The surface that this nanobody covers is a stretch of strands and adjoining loops on a YbjN domain-containing protein from Oscillatoriophycideae. Every structure here is computed, and every statement about binding is inferred from those models rather than measured.

The target sequence, possibly one domain of the protein: MAEAFDRLTIGMTEKILGYVSSSYKEIGNRTYVFVIDDVKVLLVNNGSSLQFRANFNGDHSLSKANEWNETKRFTRCYVESDGSIVLEADYSFDGGFTIENLVNFLEIFKVSLQTFCSEVL

The starting nanobody: QVQLQESGGGLVQAGGSLRLSCAASGSTSGIIITDWDRQAPGKQRELVATILRRGITRYADSVKGRFTISRDNAKNTVYLQMNSLKPEDTAVYYCNALRARGVDDFKRYWGQGTQVTVSS

Co-folded model of the target and the binder:
């Protein structure tokens, strides 16, 4: 029976990141930067949820962002006021989680990021 | 570069109030999280309050109902209103901000801290 948790510790976070990234760095207050295929990704643990975020410079298309959101599951993207584009995904700790759940969540984000780089960027 | 300057600390009697300010300057448009942390002598630094770019706030259990974090975007300033202060709130309070912009390294910036002393 997989153990369920209601909070994500530093040790759990580093275990999960070690599975999918060769490098990561804690940058304070339960926040990490890690790398997927040479792309820096932010991990934010706000105590009740986990967010992954990747940012990309440029002057990106609103219509491509809308098409991504219309046709893809599990993530969202948006264009910021300076034209840069963001890919995000969130996981709520409400109701508990297992380490396997969070590894699967990270793997889904990794696949989504790879597709995002080929289709949107 | 982001620079953060705290102010508003001082000596106050238990039950009193203080408002801390954190003025941000430099490349502030990429800030997505601003936190207030505190560190009492001999203790580890702890997160007290968080405000996200879109205004969502979160608090440590020890300060819920007594402290309020808020932001004035026109002044690039985040506030911590501290009411019903207790001696255990005595600490150095640090403002810090997480900037996330483009493919540059994500970076957290820290102020130098402001002392809050609550006497019984």
């Amino acid at each position: 029976m997989a153990e369920a948790f209601d909070r994500l510790t530093i040790g759990m976070t580093e275990k999960i990141l070690g599975y999918v990234s060769s490098s990561y760095k804690e940058i304070g207050n339960r926040t990490y930067v890690f790398v997927i295929d040479d792309v820096k990704v932010l991990l934010v643990n706000n105590g009740s949820s986990l967010q992954f975020r990747a940012n990309f410079n440029g002057d990106h298309s609103l219509s491509k962002a809308n098409e991504w959101n219309e046709t893809k599951r599990f993530t969202r993207c948006y264009v910021e006021s300076d034209g840069s584009i963001v890919l995000e995904a969130d996981y709520s700790f409400d109701g508990g989680f297992t380490i396997e759940n969070l590894v699967n969540f990270l793997e889904i984000f990794k696949v989504s990021l790879q597709t995002f780089c080929s289709e949107v960027l | 570069q982001v620079q953060l300057q705290e102010s508003g600390g001082g000596l106050v009697q238990a039950g009193g109030s203080l408002r801390l300010s954190c003025a941000a300057s430099g490349s502030t448009s990429g800030i997505i999280i601003t936190d207030w942390d505190r560190q009492a002598p001999g203790k580890q630094r702890e997160l007290v309050a968080t405000i996200l770019r879109r205004g969502i706030t979160r608090y440590a259990d020890s300060v819920k109902g007594r402290f309020t974090i808020s932001r004035d975007n026109a002044k690039n300033t985040v506030y911590l209103q501290m009411n019903s202060l207790k001696p255990e709130d005595t600490a150095v309070y640090y403002c810090n901000a997480l900037r996330a912009r483009g493919v540059d390294d994500f970076k957290r910036y820290w102020g130098q801290g402001t002392q809050v002393t609550v006497s019984s």

Residues are numbered sequentially along each chain, not by an antibody scheme. Mutations are always in the binder, and each trial is built on the best design so far and compared with it.

The first trial is R108->N. This CDR3 arginine hydrogen-bonds to the backbone of target I27 and G28 and to target T31, and lies against G28 and N29. The variant ranks far lower, and the model cannot place it on the target with confidence. Asparagine can form hydrogen bonds, but it is probably too short to reach the same partners.

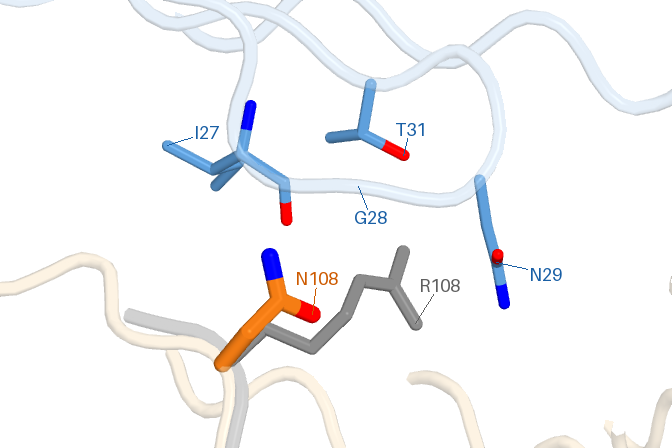
R108->N is overlaid on the earlier pose near target I27, G28, N29 and T31, with the old side chain gray, the new one orange and target residues blue. Dashes in these pictures mark polar contacts in a single prediction; the text counts only contacts that most of the models share.

Trial 2, R58->K, changes a CDR2 arginine that rests against target N46. The ranking is about level, so the starting design stays. The lysine hydrogen-bonds to target S48 instead, which suggests that either long, basic side chain can find a polar partner here.

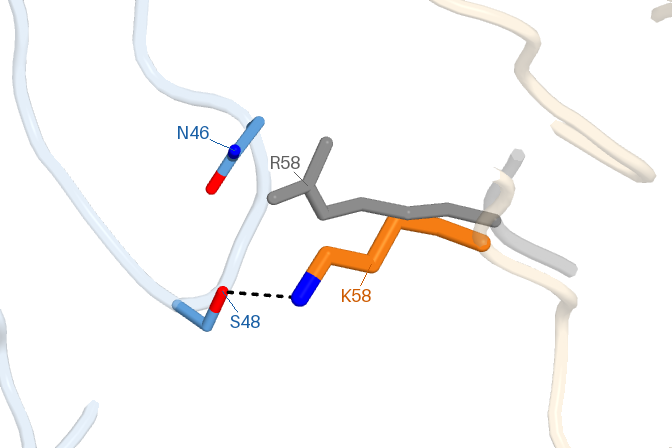
R58->K is shown with target N46 and S48.

Trial 3 combines S29->E/A100->Q/F106->L. Binder S29, in CDR1, has no lasting contact, while in CDR3, A100 grazes target L42, R53 and N55, and F106 spreads over target V33, K40, V41, L42 and N55. The combination is expected to hurt greatly. No reliable pose emerges, and the effects of the added charge, the longer side chain and the lost ring cannot be separated.

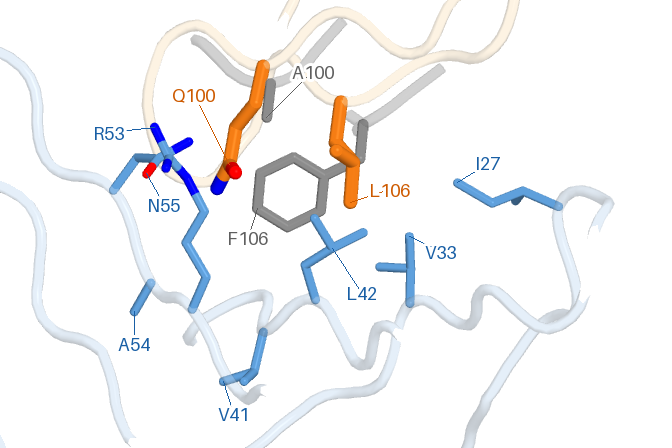
F106->L and A100->Q are overlaid on the earlier pose near target V33, V41, L42, R53 and N55.

In trial 4, D35->F/G102->S/D105->E, the CDR1 aspartate being replaced hydrogen-bonds to target N29. In CDR3, G102 brushes target N55 and N57, and D105 has no steady partner. This is a much poorer predicted binder, with no dependable placement. A phenyl ring cannot supply the aspartate's hydrogen bond, although either accompanying mutation could also contribute.

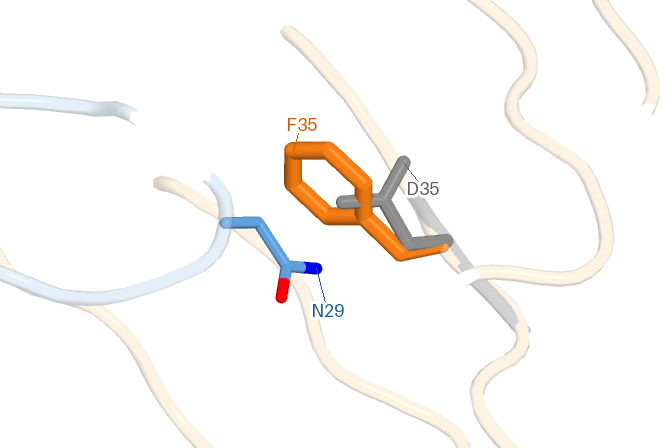
D35->F is overlaid on the earlier pose beside target N29.

Trial 5, R108->D, returns to the arginine that reaches along target I27, G28, N29 and T31. It ranks far lower, and its pose is uncertain. Aspartate is short and cannot donate hydrogen bonds to backbone carbonyls. Since neutral asparagine also fares badly, the loss of arginine's reach and donor groups seems a better explanation than charge reversal alone.

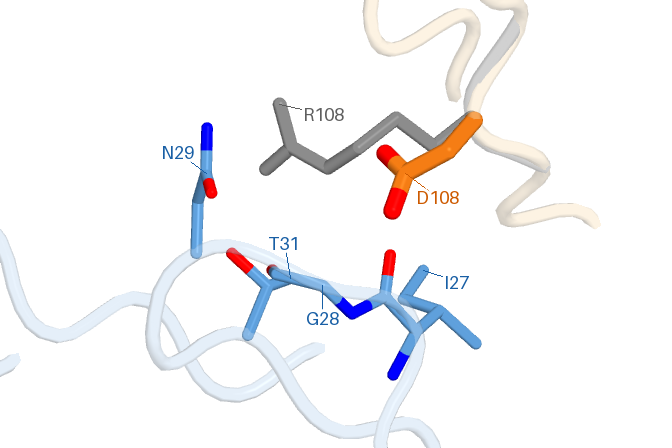
R108->D is overlaid on the earlier pose near target I27, G28, N29 and T31.

Trial 6 pairs R54->N/R101->K. Binder R54, in CDR2, makes no steady contact, whereas R101, in CDR3, forms salt bridges with target E80 and D82 and leans on D82. The pair is expected to help and becomes the best design so far. The lysine keeps both salt bridges, and the asparagine still has no regular partner. These contacts do not explain the gain, and neither mutation can be credited alone.

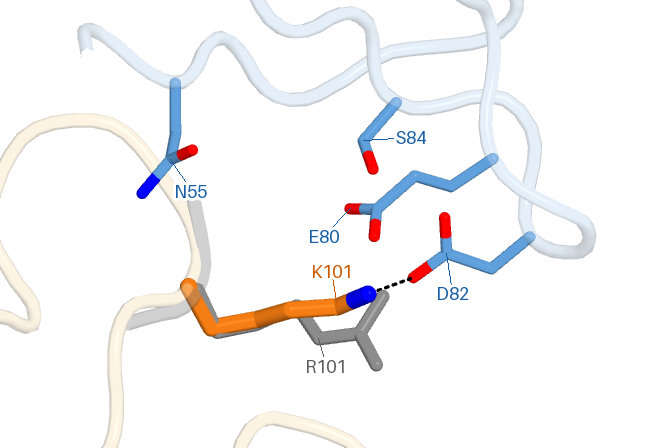
R101->K is shown with target N55, E80, D82 and S84.

Trial 7 makes F106->L by itself, replacing the ring that covers target V33, K40, V41, L42 and N55. The result is a poorer predicted binder. Leucine reaches only V33 and K40. Elsewhere, binder K101 gains a hydrogen bond to target S84, and binder V103 gains a backbone hydrogen bond to target K40 but leaves target F56. In this setting the smaller side chain appears to cover too little of a largely hydrophobic patch.

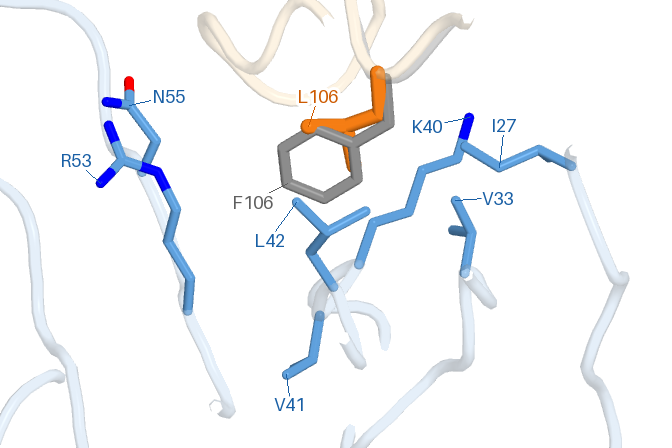
F106->L is shown with target V33, K40, V41, L42 and N55.

Trial 8, I33->V/L98->D/V103->R, alters hydrophobic contacts: binder I33, in CDR1, meets target V44, and in CDR3, L98 meets target T31 and L42 while V103 meets target F56. The variant ranks far lower and finds no convincing pose. Placing charges against leucine and phenylalanine plausibly costs hydration with little in return, though no single mutation is isolated.

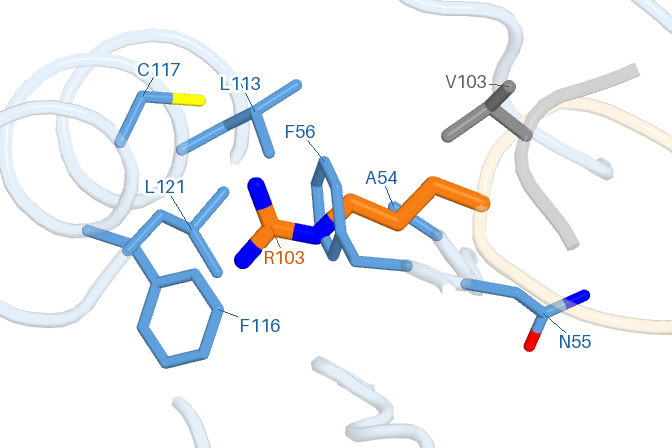
V103->R is overlaid on the earlier pose near target A54, N55, F56 and F116.

Trial 9 is L98->V/A100->Q/F106->L. Binder L98 touches target T31 and L42, A100 touches target R53 and hydrogen-bonds through its backbone to target N55, and F106 covers the patch around target V33 and L42. This is a much better predicted binder, and all three mutations are carried forward.

V98 keeps the contact with target L42. Q100 lies along target R53, A54 and N55, hydrogen-bonding to the backbone and side chain of R53, and L106 now reaches target V33, K40, V41 and L42. Binder L47, K101 and V103 gain contacts with target N29, N57 and V39, respectively, while the salt bridges from binder K101 to target E80 and from binder D104 to target K40 disappear.

Because F106->L alone ranks lower on the same background, the gain depends on V98, Q100 or both. Yet Q100 and L106 also appear in trial 3, alongside different residues. One reading is that the smaller valine lets CDR3 settle where glutamine and leucine both fit, although trial 3 may instead suffer from its glutamate.

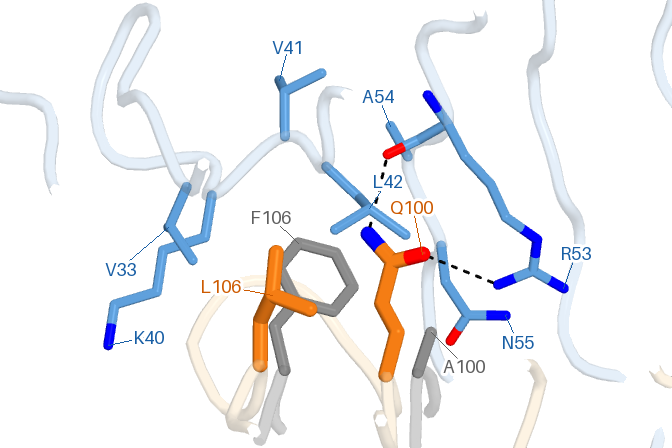
F106->L and A100->Q are shown with target V33, K40, V41, L42, R53, A54 and N55.

Trial 10, D35->G/R53->Q, replaces the aspartate bonded to target N29 and a CDR2 arginine that pairs with target E80 while sitting close to the target's own R53. It is expected to hurt badly, and the model settles on no trustworthy pose. Any relief from repulsion between the arginines is probably outweighed by losing the salt bridge, the hydrogen bond or both.

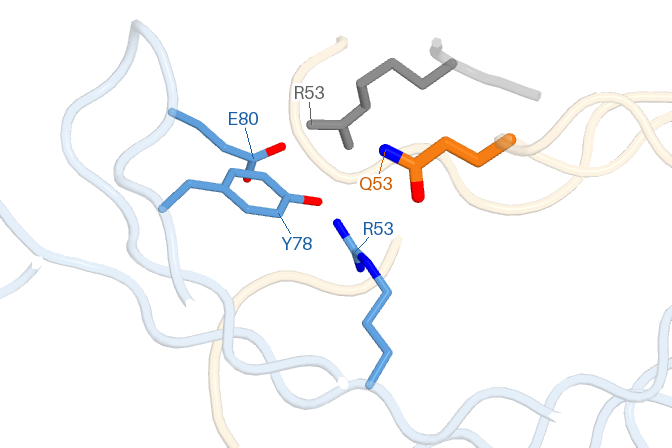
Binder R53->Q is shown with target R53, Y78 and E80.

In trial 11, L106->G/R108->H, the outgoing leucine covers target V33, K40, V41 and L42, and the arginine is bonded to target I27, G28 and T31. The design ranks far lower, without a credible placement. Glycine offers nothing to fill the hydrophobic patch and histidine lacks arginine's reach, so either could be responsible.

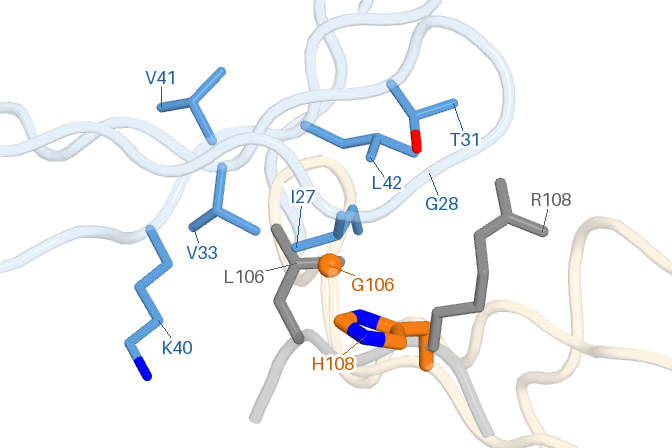
R108->H and L106->G are overlaid on the earlier pose near target I27, G28, T31, V33 and L42.

Trial 12, L106->W, changes only the leucine seated on target V33, K40, V41 and L42. The variant is a far poorer predicted binder and cannot be confidently docked. The site accommodates phenylalanine or leucine, depending on the surrounding loop, but tryptophan's fused rings are probably too bulky.

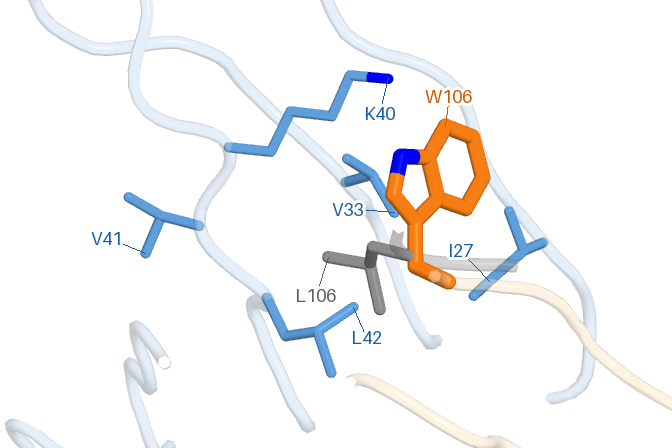
L106->W is shown with target I27, V33, K40, V41 and L42.

Trial 13 rewrites the middle of CDR3 with K101->T/G102->H/V103->W. Binder K101 forms a salt bridge with target D82 and a hydrogen bond with target N57, and the backbone of G102 bonds to target N55. V103 rests on target V39 and F56 and pairs backbone to backbone with target K40. The ranking drops sharply, and no clear pose remains. Lost charge and added bulk could each disturb this closely fitted segment.

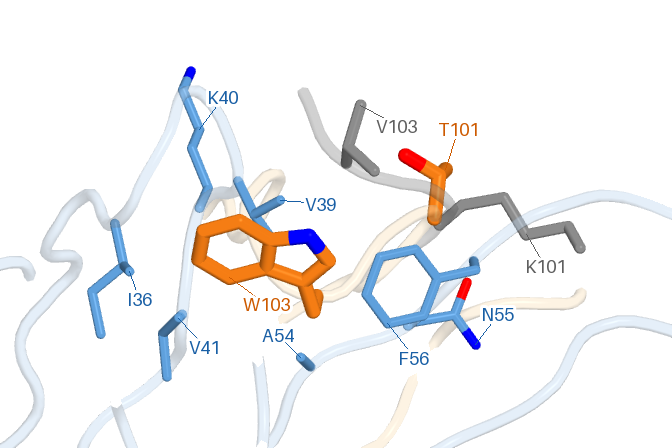
V103->W and K101->T are overlaid on the earlier pose near target V39, K40, N55 and F56.

Trial 14, D104->E, lengthens a CDR3 residue whose backbone hydrogen-bonds to target K40. The mutation is expected to hurt. Glutamate only skims K40, and binder V103 loses its backbone bond to that residue too. Binder Q100 trades contact with target A54 for L42, binder K101 no longer lies against target N57, and binder R58 gains a bond to target S48. With the charge unchanged, the likely cause is a shift in loop shape that the shorter aspartate avoids.

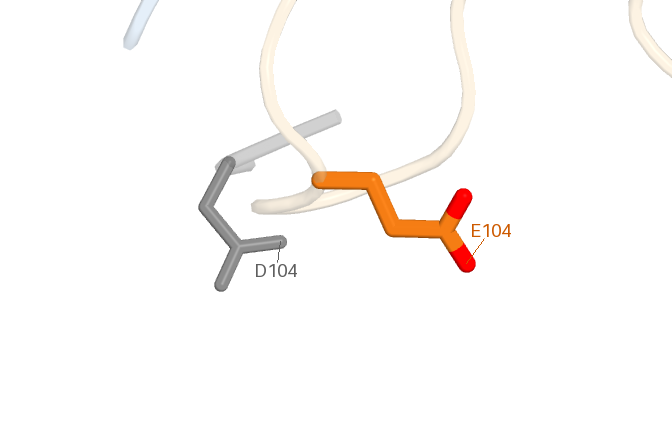
D104->E is shown with the old binder laid onto the new pose and no target residue close enough to draw.

Trial 15 is K107->S, at a CDR3 lysine with no steady target contact. It ranks higher and becomes the best design so far. The serine just brushes target I27, and binder R58 gains a hydrogen bond to the backbone of target N46. Removing an unpaired charge between binder L106 and R108 may help the loop sit, but the contacts offer little explanation.

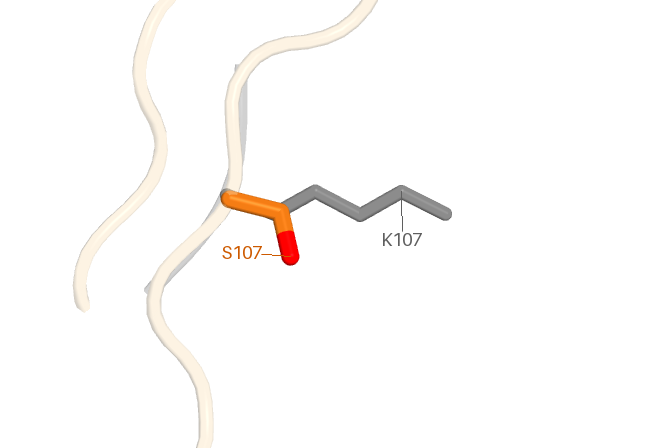
K107->S is shown with no target residue close enough to draw.

Trial 16, K101->E, reverses the charge of the lysine that pairs with target D82 and bonds to target N57. A much poorer predicted binder results, with no secure pose. Glutamate would face the acidic D82 and nearby E80, so repulsion probably replaces the attraction that both arginine and lysine provide.

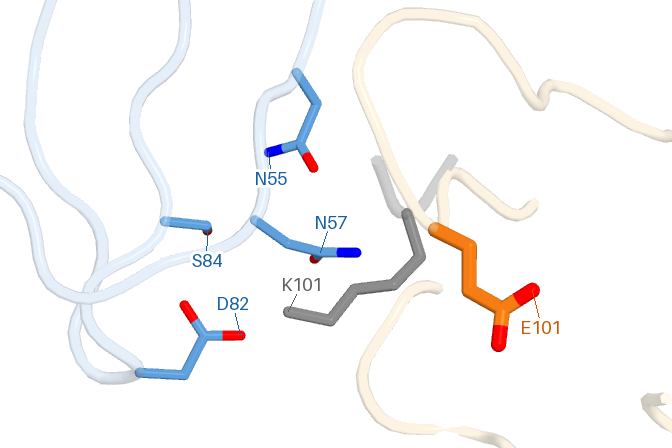
K101->E is overlaid on the earlier pose near target N55, N57, D82 and S84.

Trial 17, G102->Y, puts a ring on the glycine whose backbone bonds to target N55. It ranks far lower. The tyrosine lies against target N57 in place of binder K101, the bond to N55 is gone, and binder V103 and D104 lose their backbone bonds to target K40. New contacts from binder I32 to target L42 and from K101 to target E80 do not compensate. Glycine probably permits a close-fitting loop shape that side chains disturb, consistent with the serine and histidine combinations.

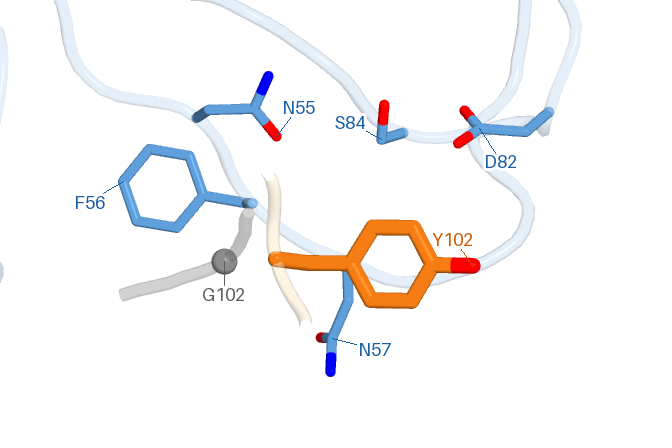
G102->Y is shown with target N55, F56, N57, D82 and S84.

Trial 18 combines N96->T/G102->S/R108->N in CDR3. Binder N96 hydrogen-bonds to target N29, G102 to target N55, and R108 to target I27, G28 and T31. The set is expected to hurt severely, and its placement is unresolved. R108->N alone causes a large drop in trial 1 and may suffice here, leaving the other mutations' effects unknown.

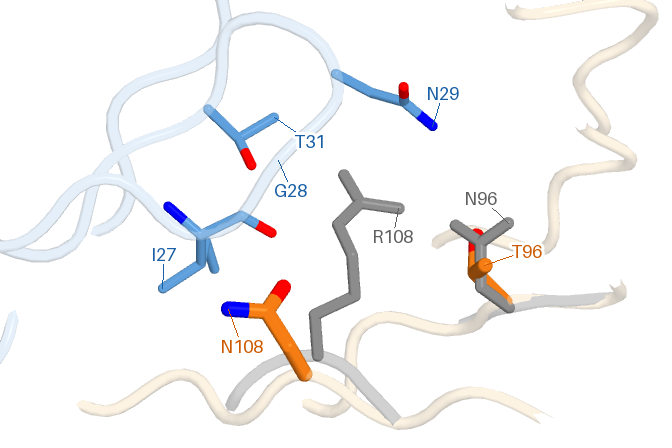
R108->N and N96->T are overlaid on the earlier pose near target I27, G28, N29 and T31.

The best design overall comes from trial 15 and carries R54->N/L98->V/A100->Q/R101->K/F106->L/K107->S. It ranks far higher than the start, and its interface is predicted with confidence.

Its sequence: QVQLQESGGGLVQAGGSLRLSCAASGSTSGIIITDWDRQAPGKQRELVATILRNGITRYADSVKGRFTISRDNAKNTVYLQMNSLKPEDTAVYYCNAVRQKGVDDLSRYWGQGTQVTVSS

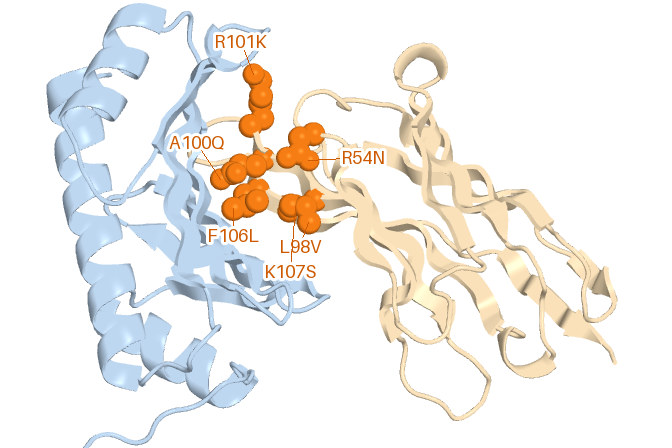
The whole final complex is shown with the target pale blue, the binder pale orange and the side chains that differ from the start as orange spheres.

Against this target, the predictions favor an interface carried mainly by CDR3, with a long hydrogen-bond donor at one side and a positive charge at the other. Binder R108 reaches target I27, G28 and T31, and a basic residue at binder 101 faces target D82. Between them, the favored hydrophobic side chains are moderate in size: valine at 98 against target L42, valine at 103 against target V39 and F56, and leucine at 106 over target V33, V41 and L42. That leucine is favored only in company with V98 and Q100, whose amide bonds to target R53.

The models also favor glycine at binder 102 and aspartate at 104, which appear to preserve backbone bonds to target N55 and K40, and serine over lysine at 107. Binder D35, D37 and N96 surround target N29 with hydrogen bonds, and binder R53 pairs with target E80, though none is tested alone. Binder 58 accepts either lysine or arginine. The predictions argue against short replacements at 108, an acid at 101, a ring at 102, a longer acid at 104 and tryptophan at 106, and, less certainly, against charges on the hydrophobic contacts at 98 and 103.